Designing a minibinder against an S100-A1-like protein

The binder covered a largely helical surface of the S100-A1-like protein from Cheilinus undulatus, where leucines, methionines and phenylalanines lay among charged side chains. All structures and binding effects described here came from computation rather than experiment.

Target sequence: MDPMRDPSAMEFSVACIVGIFNRYSGGAESLTKCQAKDLLKAEMPELVEAADSREGFDALFDSLDCNDDGKICFPEFIQMVGFMATAFNEMFIRMQQQCGK

Starting binder sequence: SEEEERERIREENKELIEEMLEEFREILEEILEELGLDEDIADEAIEIVKEVLEKANEQNKDPAFLKILFLMLAFFIIFFLKFIKNN

Folding the sequences together gives this model.
Amino acid sequence: MDPMRDPSAMEFSVACIVGIFNRYSGGAESLTKCQAKDLLKAEMPELVEAADSREGFDALFDSLDCNDDGKICFPEFIQMVGFMATAFNEMFIRMQQQCGK
Amino acid sequence: SEEEERERIREENKELIEEMLEEFREILEEILEELGLDEDIADEAIEIVKEVLEKANEQNKDPAFLKILFLMLAFFIIFFLKFIKNN
């Protein structure tokens, strides 16, 4: 048995996504809005930099407060990752087409 | 009814989406100018983000979902533009 073989990029990526969710949810089935905000701030530093002096982005971040409603379960988190990956792939393709003219 | 409530939320979410896209366009135009990249890229990015957010709204996602998704989308696009410039 080789339990410590190097993971493939796919295996590593999925494990990281699962790990990130559980790190911020504390092992719960859902993230609170406050926990999701913490995840965004820690894992997406370019977002924090871009939002630094923008009132609209600051307001959007602040709307994700720690009030009781609006939890994100793991399947919803995965849907968000799926939407994000879809957008990124389409952007990548469109940028290649512009360069490849 | 539950469907009427879902439709009301979807309509309110359309306004939220437009507000988020407007703010994102302003940020994109600044970043593209700083990076010396084609400003037409902003139009492409906005179209893509709009399509994703509208699709999520059609799936009856609540405002918190859309806000978080938008922030994730904005992050990755900004990261991607900076990555292209530096590579």

The 87-residue binder had three helices. The first lay near the target's Arg54 and Phe57, the second ran from its Phe83 to Met95, and the third spanned the surface between. Each variant made its swaps in the running best, initially the starting binder.

The E30N, I48L variant was predicted to be a worse binder than the running best. On the binder's first helix, neutral Asn30 could not keep glutamate's salt bridge to the target's Arg54. On the second, Leu48 still met the target's Ala87, Glu90 and Met91 but lost Arg94, as did the binder's Glu44. Either swap could have been responsible.

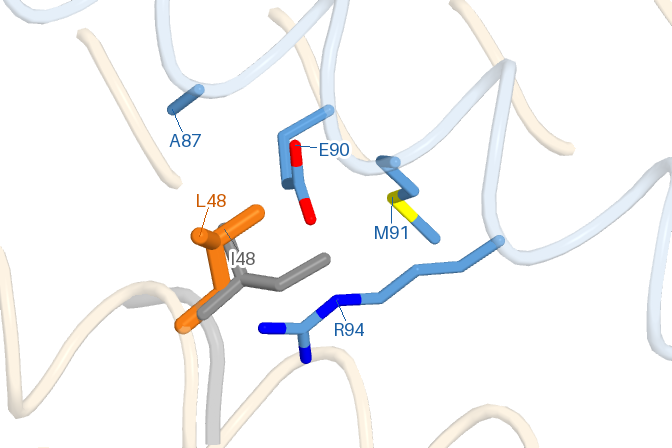
I48L beside the target's Ala87, Glu90, Met91 and Arg94, with the old side chain gray, the new one orange and target residues blue. The close-ups each come from a single predicted structure, whose polar contacts are dashed; some don't hold up in repeat predictions, and the text doesn't count them.

Carrying F79K, the binder was expected to bind like the running best. Phe79, on its third helix, had rested against the target's Glu46. Lysine kept that contact and added a salt bridge, perhaps without profit because exposed charges already interact well with water.

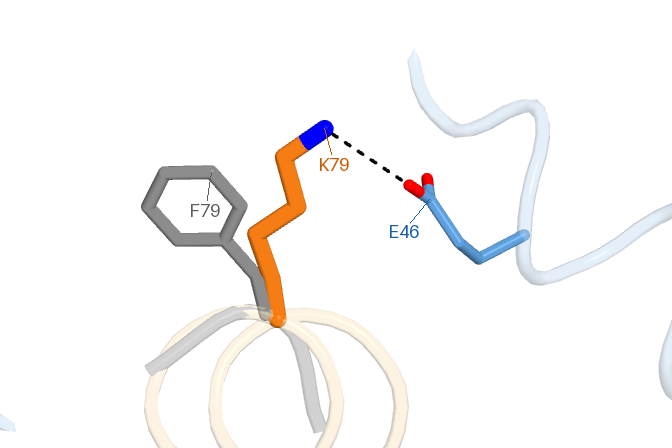
F79K and the target's Glu46.

The binder was changed by A64W and L73W, and a large impairment of binding was predicted. In the third helix, Ala64 had only grazed the target's Lys33, whereas tryptophan also reached Ala36, Leu64 and Ile72 and hydrogen-bonded to the Asp65 backbone. The binder's Trp73, however, mostly lost leucine's contact with the target's Met84. The bulky rings may have disturbed the seating of the helix.

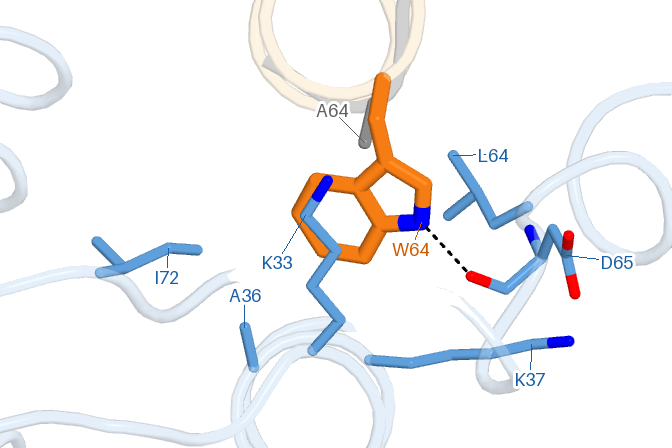
A64W among the target's Lys33, Ala36, Leu64, Asp65 and Ile72.

Against the running best, the computed outcome of K61R with F75M was negative for binding. Arg61, in a binder loop, preserved lysine's hydrogen bond to the target's Gln79. Met75, in the third helix, kept phenylalanine's contacts with the target's Met44 and Leu47 but not Glu46, and the binder's Lys82 lost its salt bridge to the target's Glu49. The swaps' separate effects were unresolved.

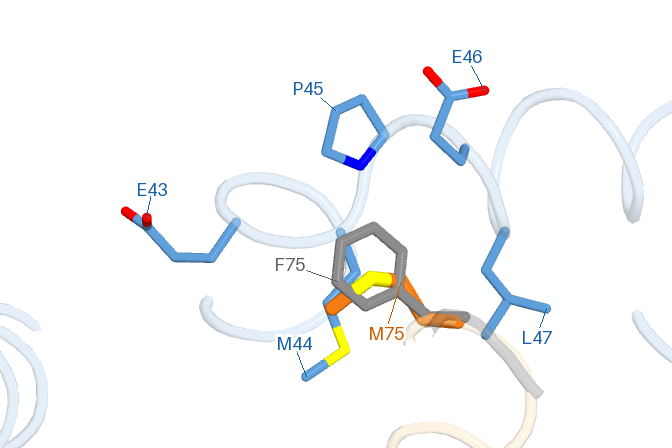
F75M near the target's Met44, Glu46 and Leu47.

The E47D form was predicted to grip the target about as tightly as the running best. Aspartate, one carbon shorter, gave up the salt bridge from the binder's second helix to the target's Arg94, suggesting that this bridge was dispensable.

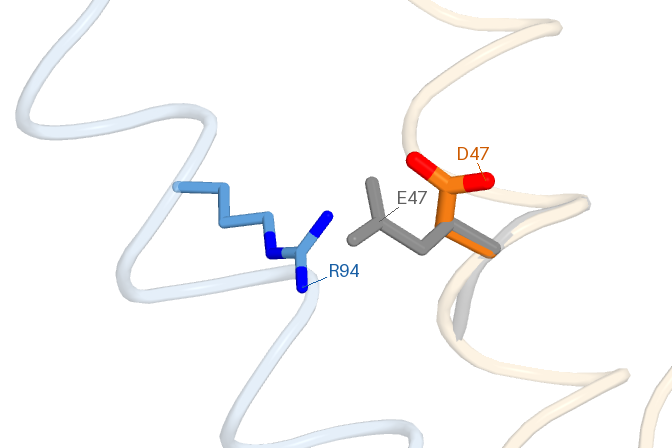
E47D and the target's Arg94.

The K67H, F76H variant was modelled as a worse binder. Both positions lay in its third helix. Lys67 had leaned on the target's Leu60 and hydrogen-bonded to Ser63; histidine kept that bond and added one to the Leu60 backbone. The binder's His76 retained phenylalanine's contact with the target's Met84 but lost Phe88. Trading nonpolar contact for polar rings may have been the cost.

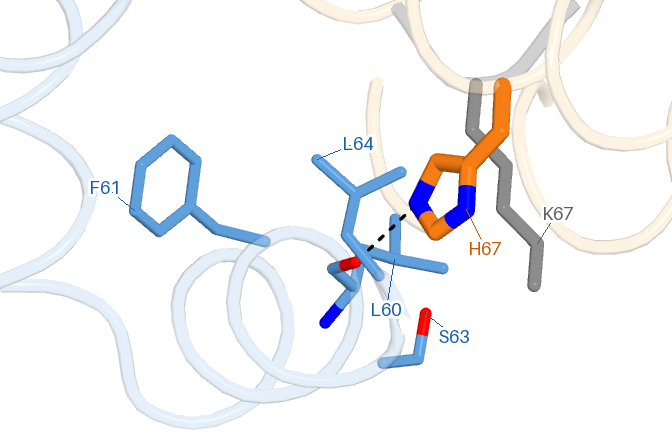
K67H beside the target's Leu60, Ser63 and Leu64.

Carrying K67D alone, the binder was predicted to bind worse. Short, acidic aspartate lost both the contact with the target's Leu60 and the bond to Ser63, merely brushing Leu64. Lysine's long carbon chain and polar tip apparently suited this mixed patch.

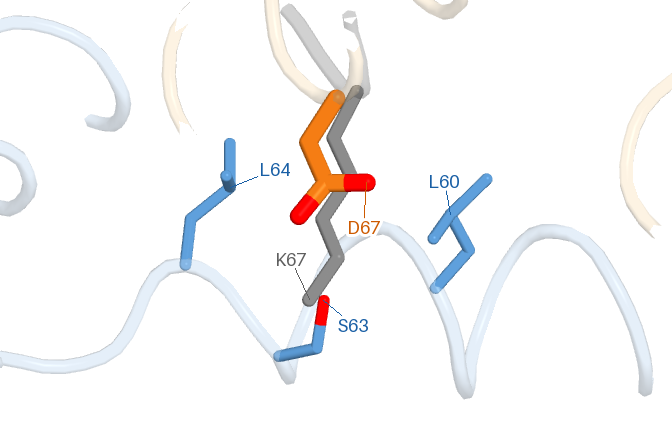
K67D with the target's Leu60, Ser63 and Leu64.

The binder was changed by F75D, and the prediction was enhanced binding. Aspartate kept phenylalanine's contacts with the target's Met44, Glu46 and Leu47 and hydrogen-bonded to the backbone of the last two. A carboxylate can accept bonds from backbone NH groups, although simply removing bulk may also have helped. This variant became the running best.

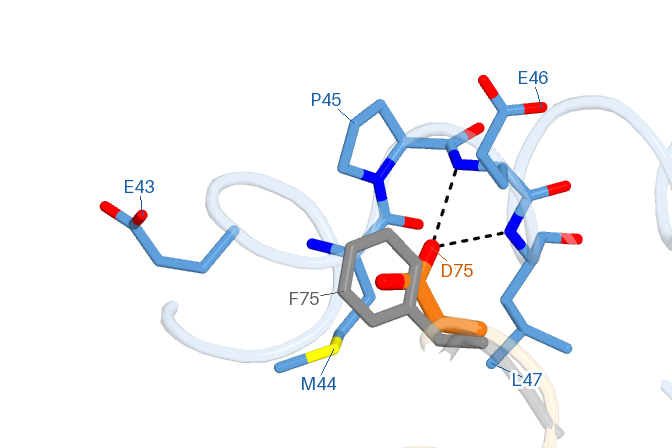
F75D against the target's Met44, Glu46 and Leu47.

The computed outcome of F80Y was essentially flat for binding. Late in the binder's third helix, tyrosine met the same target residues as phenylalanine: Phe88, Met91, Phe92 and Met95. The ring seemed to do the work, with the hydroxyl merely tolerated.

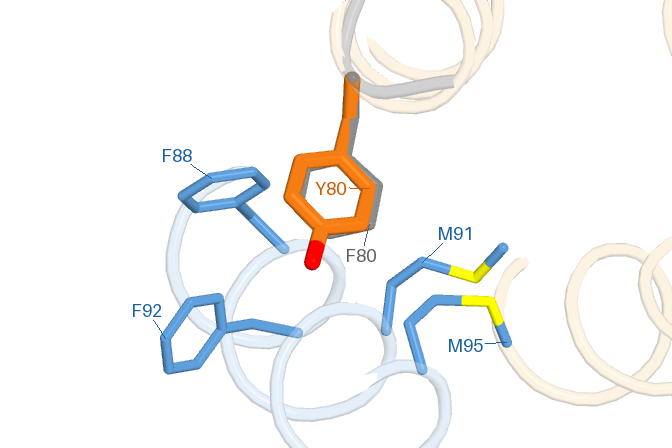
F80Y among the target's Phe88, Met91, Phe92 and Met95.

The I27F, L71Q form was expected to grip about as tightly as the running best. The binder's Leu71, in the third helix, had sat among the target's Leu40, Leu47, Phe57, Leu60 and Phe61. Glutamine stayed against the first two and hydrogen-bonded to Ser63 and the Phe61 backbone. On the binder's first helix, Phe27 added the target's Phe61 to isoleucine's contacts, possibly offsetting the lost nonpolar surface.

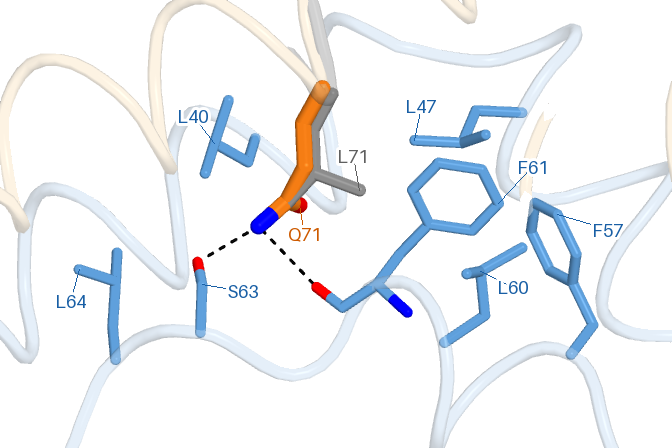
L71Q amid the target's Leu40, Leu47, Phe57, Leu60, Phe61 and Ser63.

The F24H, L71I variant was predicted to be about as good a binder as the running best. Its Ile71 remained hydrophobic and kept all of leucine's target partners except Phe57. On the first helix, Phe24 had hardly reached the target's Phe57, while histidine lay against Gly56, Phe57 and Leu60 and bonded to the Gly56 backbone. These changes may have balanced.

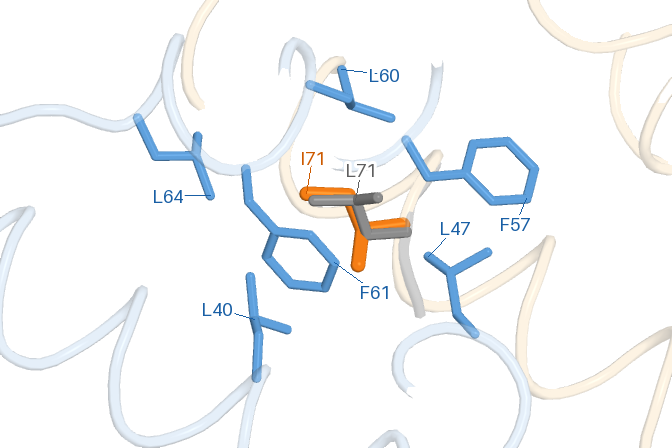
L71I amid the target's Leu40, Leu47, Phe57, Leu60 and Phe61.

Carrying I27V and D75G, the binder was predicted to bind better. Its Val27 kept the target's Arg54 and Phe57 but lost Ala50, and its Gly75 gave up aspartate's backbone bonds and nearly all contact. Meanwhile the binder's Ile68 gained the target's Ala36, and its Met72 gained Leu40 and Phe77. Less bulk may have let the helix settle, though neither swap was isolated. Both were carried forward.

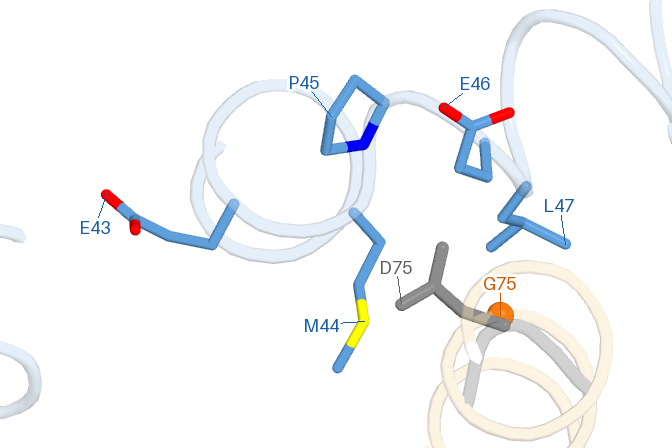
D75G near the target's Met44, Glu46 and Leu47.

The binder was changed by L71K and A74Q, and predicted binding was greatly impaired. Of leucine's target partners, Lys71 kept only Leu60, bonding instead to the backbone of Ala51 and Glu55. The binder's Gln74, like the alanine before it, made only glancing contact. A charge at position 71 probably sat poorly in the hydrophobic pocket.

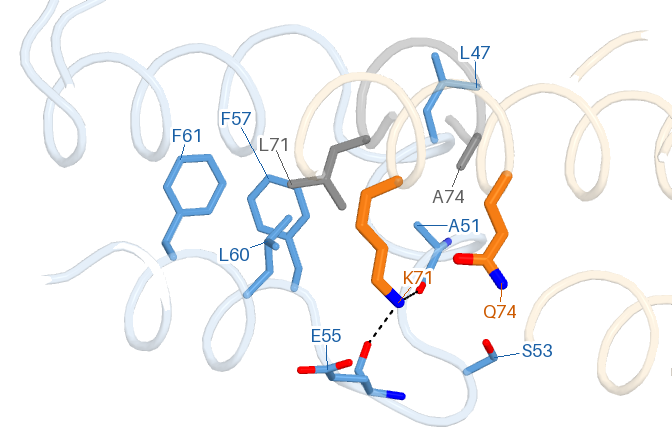
L71K and A74Q with the target's Leu47, Ala51, Glu55, Phe57, Leu60 and Phe61.

For F65Y, the computed outcome was about flat for binding. Early in the binder's third helix, Phe65 had touched the target's Glu76, Met80 and Phe83. Tyrosine exchanged Phe83 for Ile72 and hydrogen-bonded to Gln79, apparently an even trade.

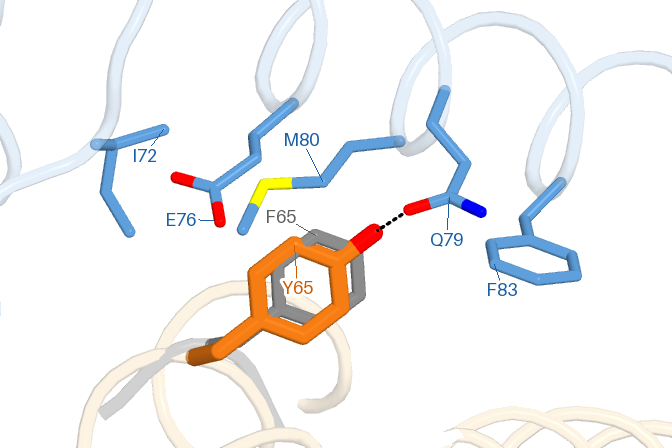
F65Y among the target's Ile72, Glu76, Gln79, Met80 and Phe83.

The E47A, L71K form was predicted to grip far less tightly. The binder's Ala47 lost the bridge to the target's Arg94, which E47D had shed harmlessly. Suspicion therefore fell on its Lys71, which lost the target's Phe57 and Leu60 and set a charge against Leu40, Leu47 and Phe61. Neutral glutamine, with a different partner swap, had been tolerated here.

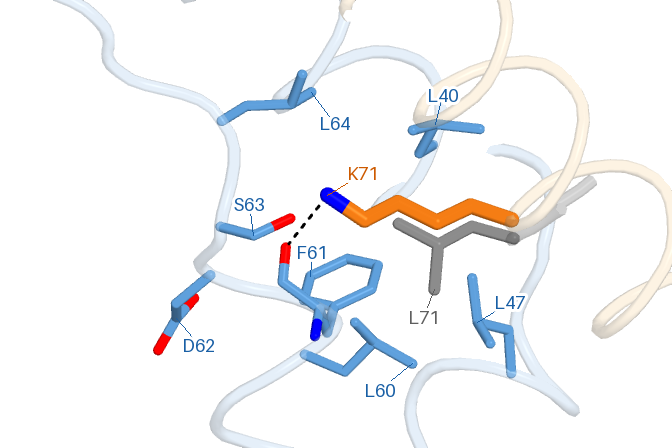
L71K beside the target's Leu40, Leu47, Leu60 and Phe61.

The L16G, L73Q variant was modelled as a far worse binder. Its position 16 made no lasting target contact either way, but glycine could have weakened the first helix. Its Gln73 touched the target's Ala87 rather than Met84, putting a polar amide on a nonpolar patch. Either effect could have contributed.

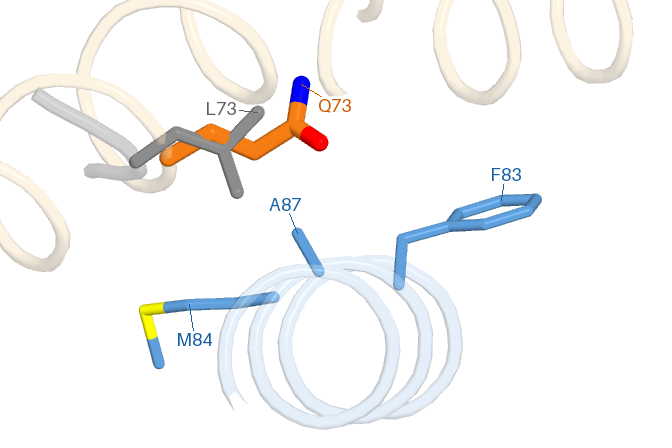
L73Q near the target's Phe83, Met84 and Ala87.

Carrying K61R and L73E, the binder was expected to bind far worse. Its Arg61 kept the bond to the target's Gln79 and added a salt bridge to Glu76. Its Glu73 bonded to the target's Met84 backbone but placed a charge against Phe83 and Met84, probably at a steep cost in lost hydration. Arg61 had also featured in an earlier setback, so it could not be cleared.

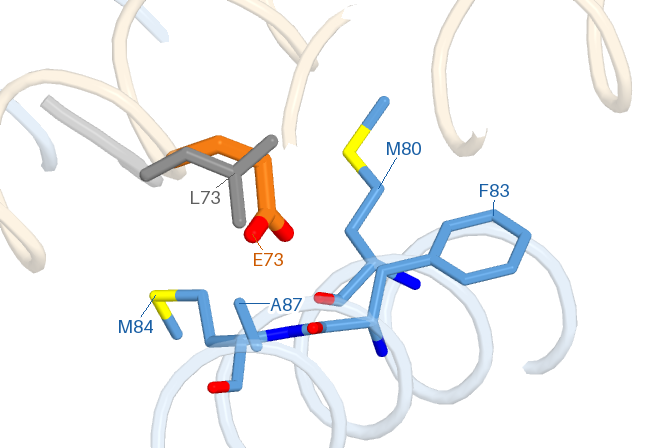
L73E beside the target's Met80, Phe83, Met84 and Ala87.

The binder was changed by E26Y and K55T, with no net effect predicted for binding. On the first helix, Tyr26 replaced a salt bridge to the target's Arg54 with ring contact, and the binder's Glu30 lost its bridge too. On the second, Thr55 touched the target's Phe83 as lysine had. Those bridges thus seemed replaceable.

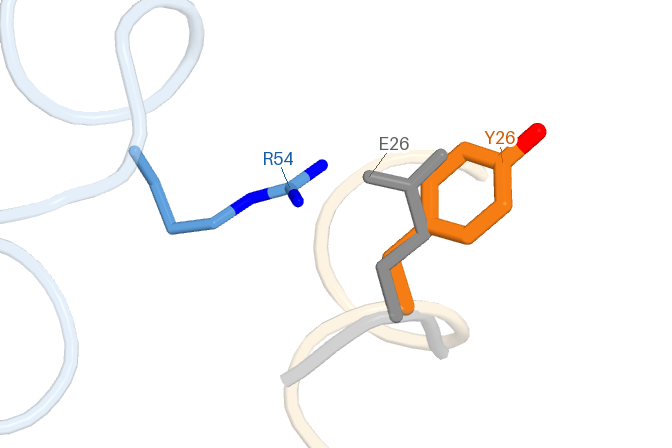
E26Y and the target's Arg54.

The computed outcome of F65Y with F76M was positive for binding. The binder's Tyr65 again bonded to the target's Gln79. Its Phe76 had by now touched only the target's Phe88, whereas flexible, nonpolar methionine reached Met84 as well. Since F65Y alone had been neutral, Met76 probably supplied the gain, by itself or together with tyrosine. Both swaps were kept.

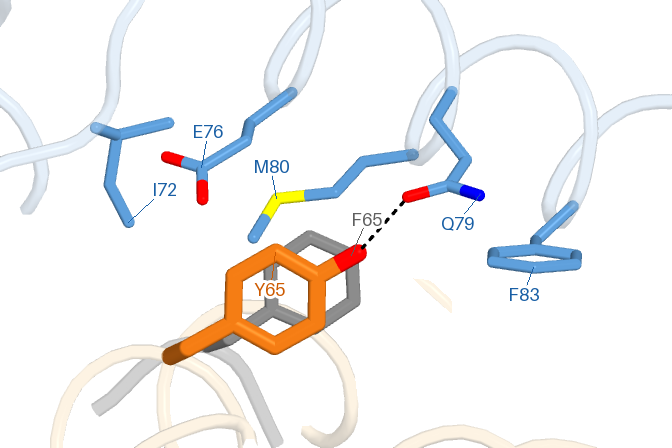
F65Y with the target's Ile72, Glu76, Gln79, Met80 and Phe83.

This variant was the overall best. It differed from the start by I27V, F65Y, F75G and F76M, had a confidently modelled interface, and was predicted to bind far better.

Final binder sequence: SEEEERERIREENKELIEEMLEEFREVLEEILEELGLDEDIADEAIEIVKEVLEKANEQNKDPAYLKILFLMLAGMIIFFLKFIKNN

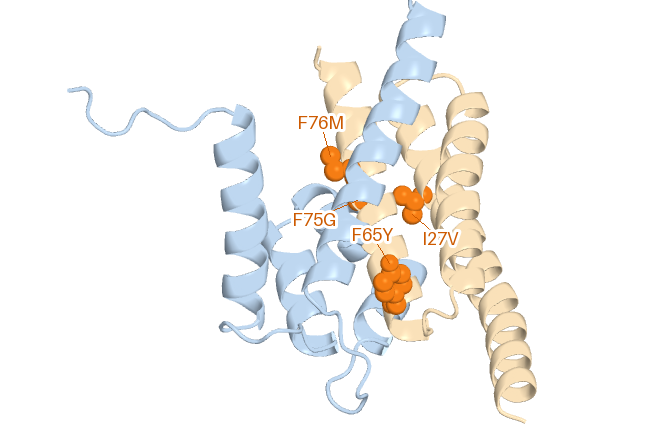
The final complex, with the target pale blue, the binder pale orange and side chains differing from the start as orange spheres.

The predictions favored an interface carried by the binder's third helix, with hydrophobic Ile68, Leu69, Leu71 and Met72 covering the target's surface around Leu40, Phe57, Leu60 and Met80. They favored leucine at binder position 73, methionine at 76 alongside Tyr65, and long, basic lysine at 67, while position 80 accepted either phenylalanine or tyrosine. Position 75 did best with a small residue, aspartate or, together with Val27, glycine. Extra salt bridges at the edge brought little. The choices to avoid were aspartate at 67, lysine at 71, and tryptophan, glutamine or glutamate at 73, although those at 71 and 73 were only ever tried alongside another swap.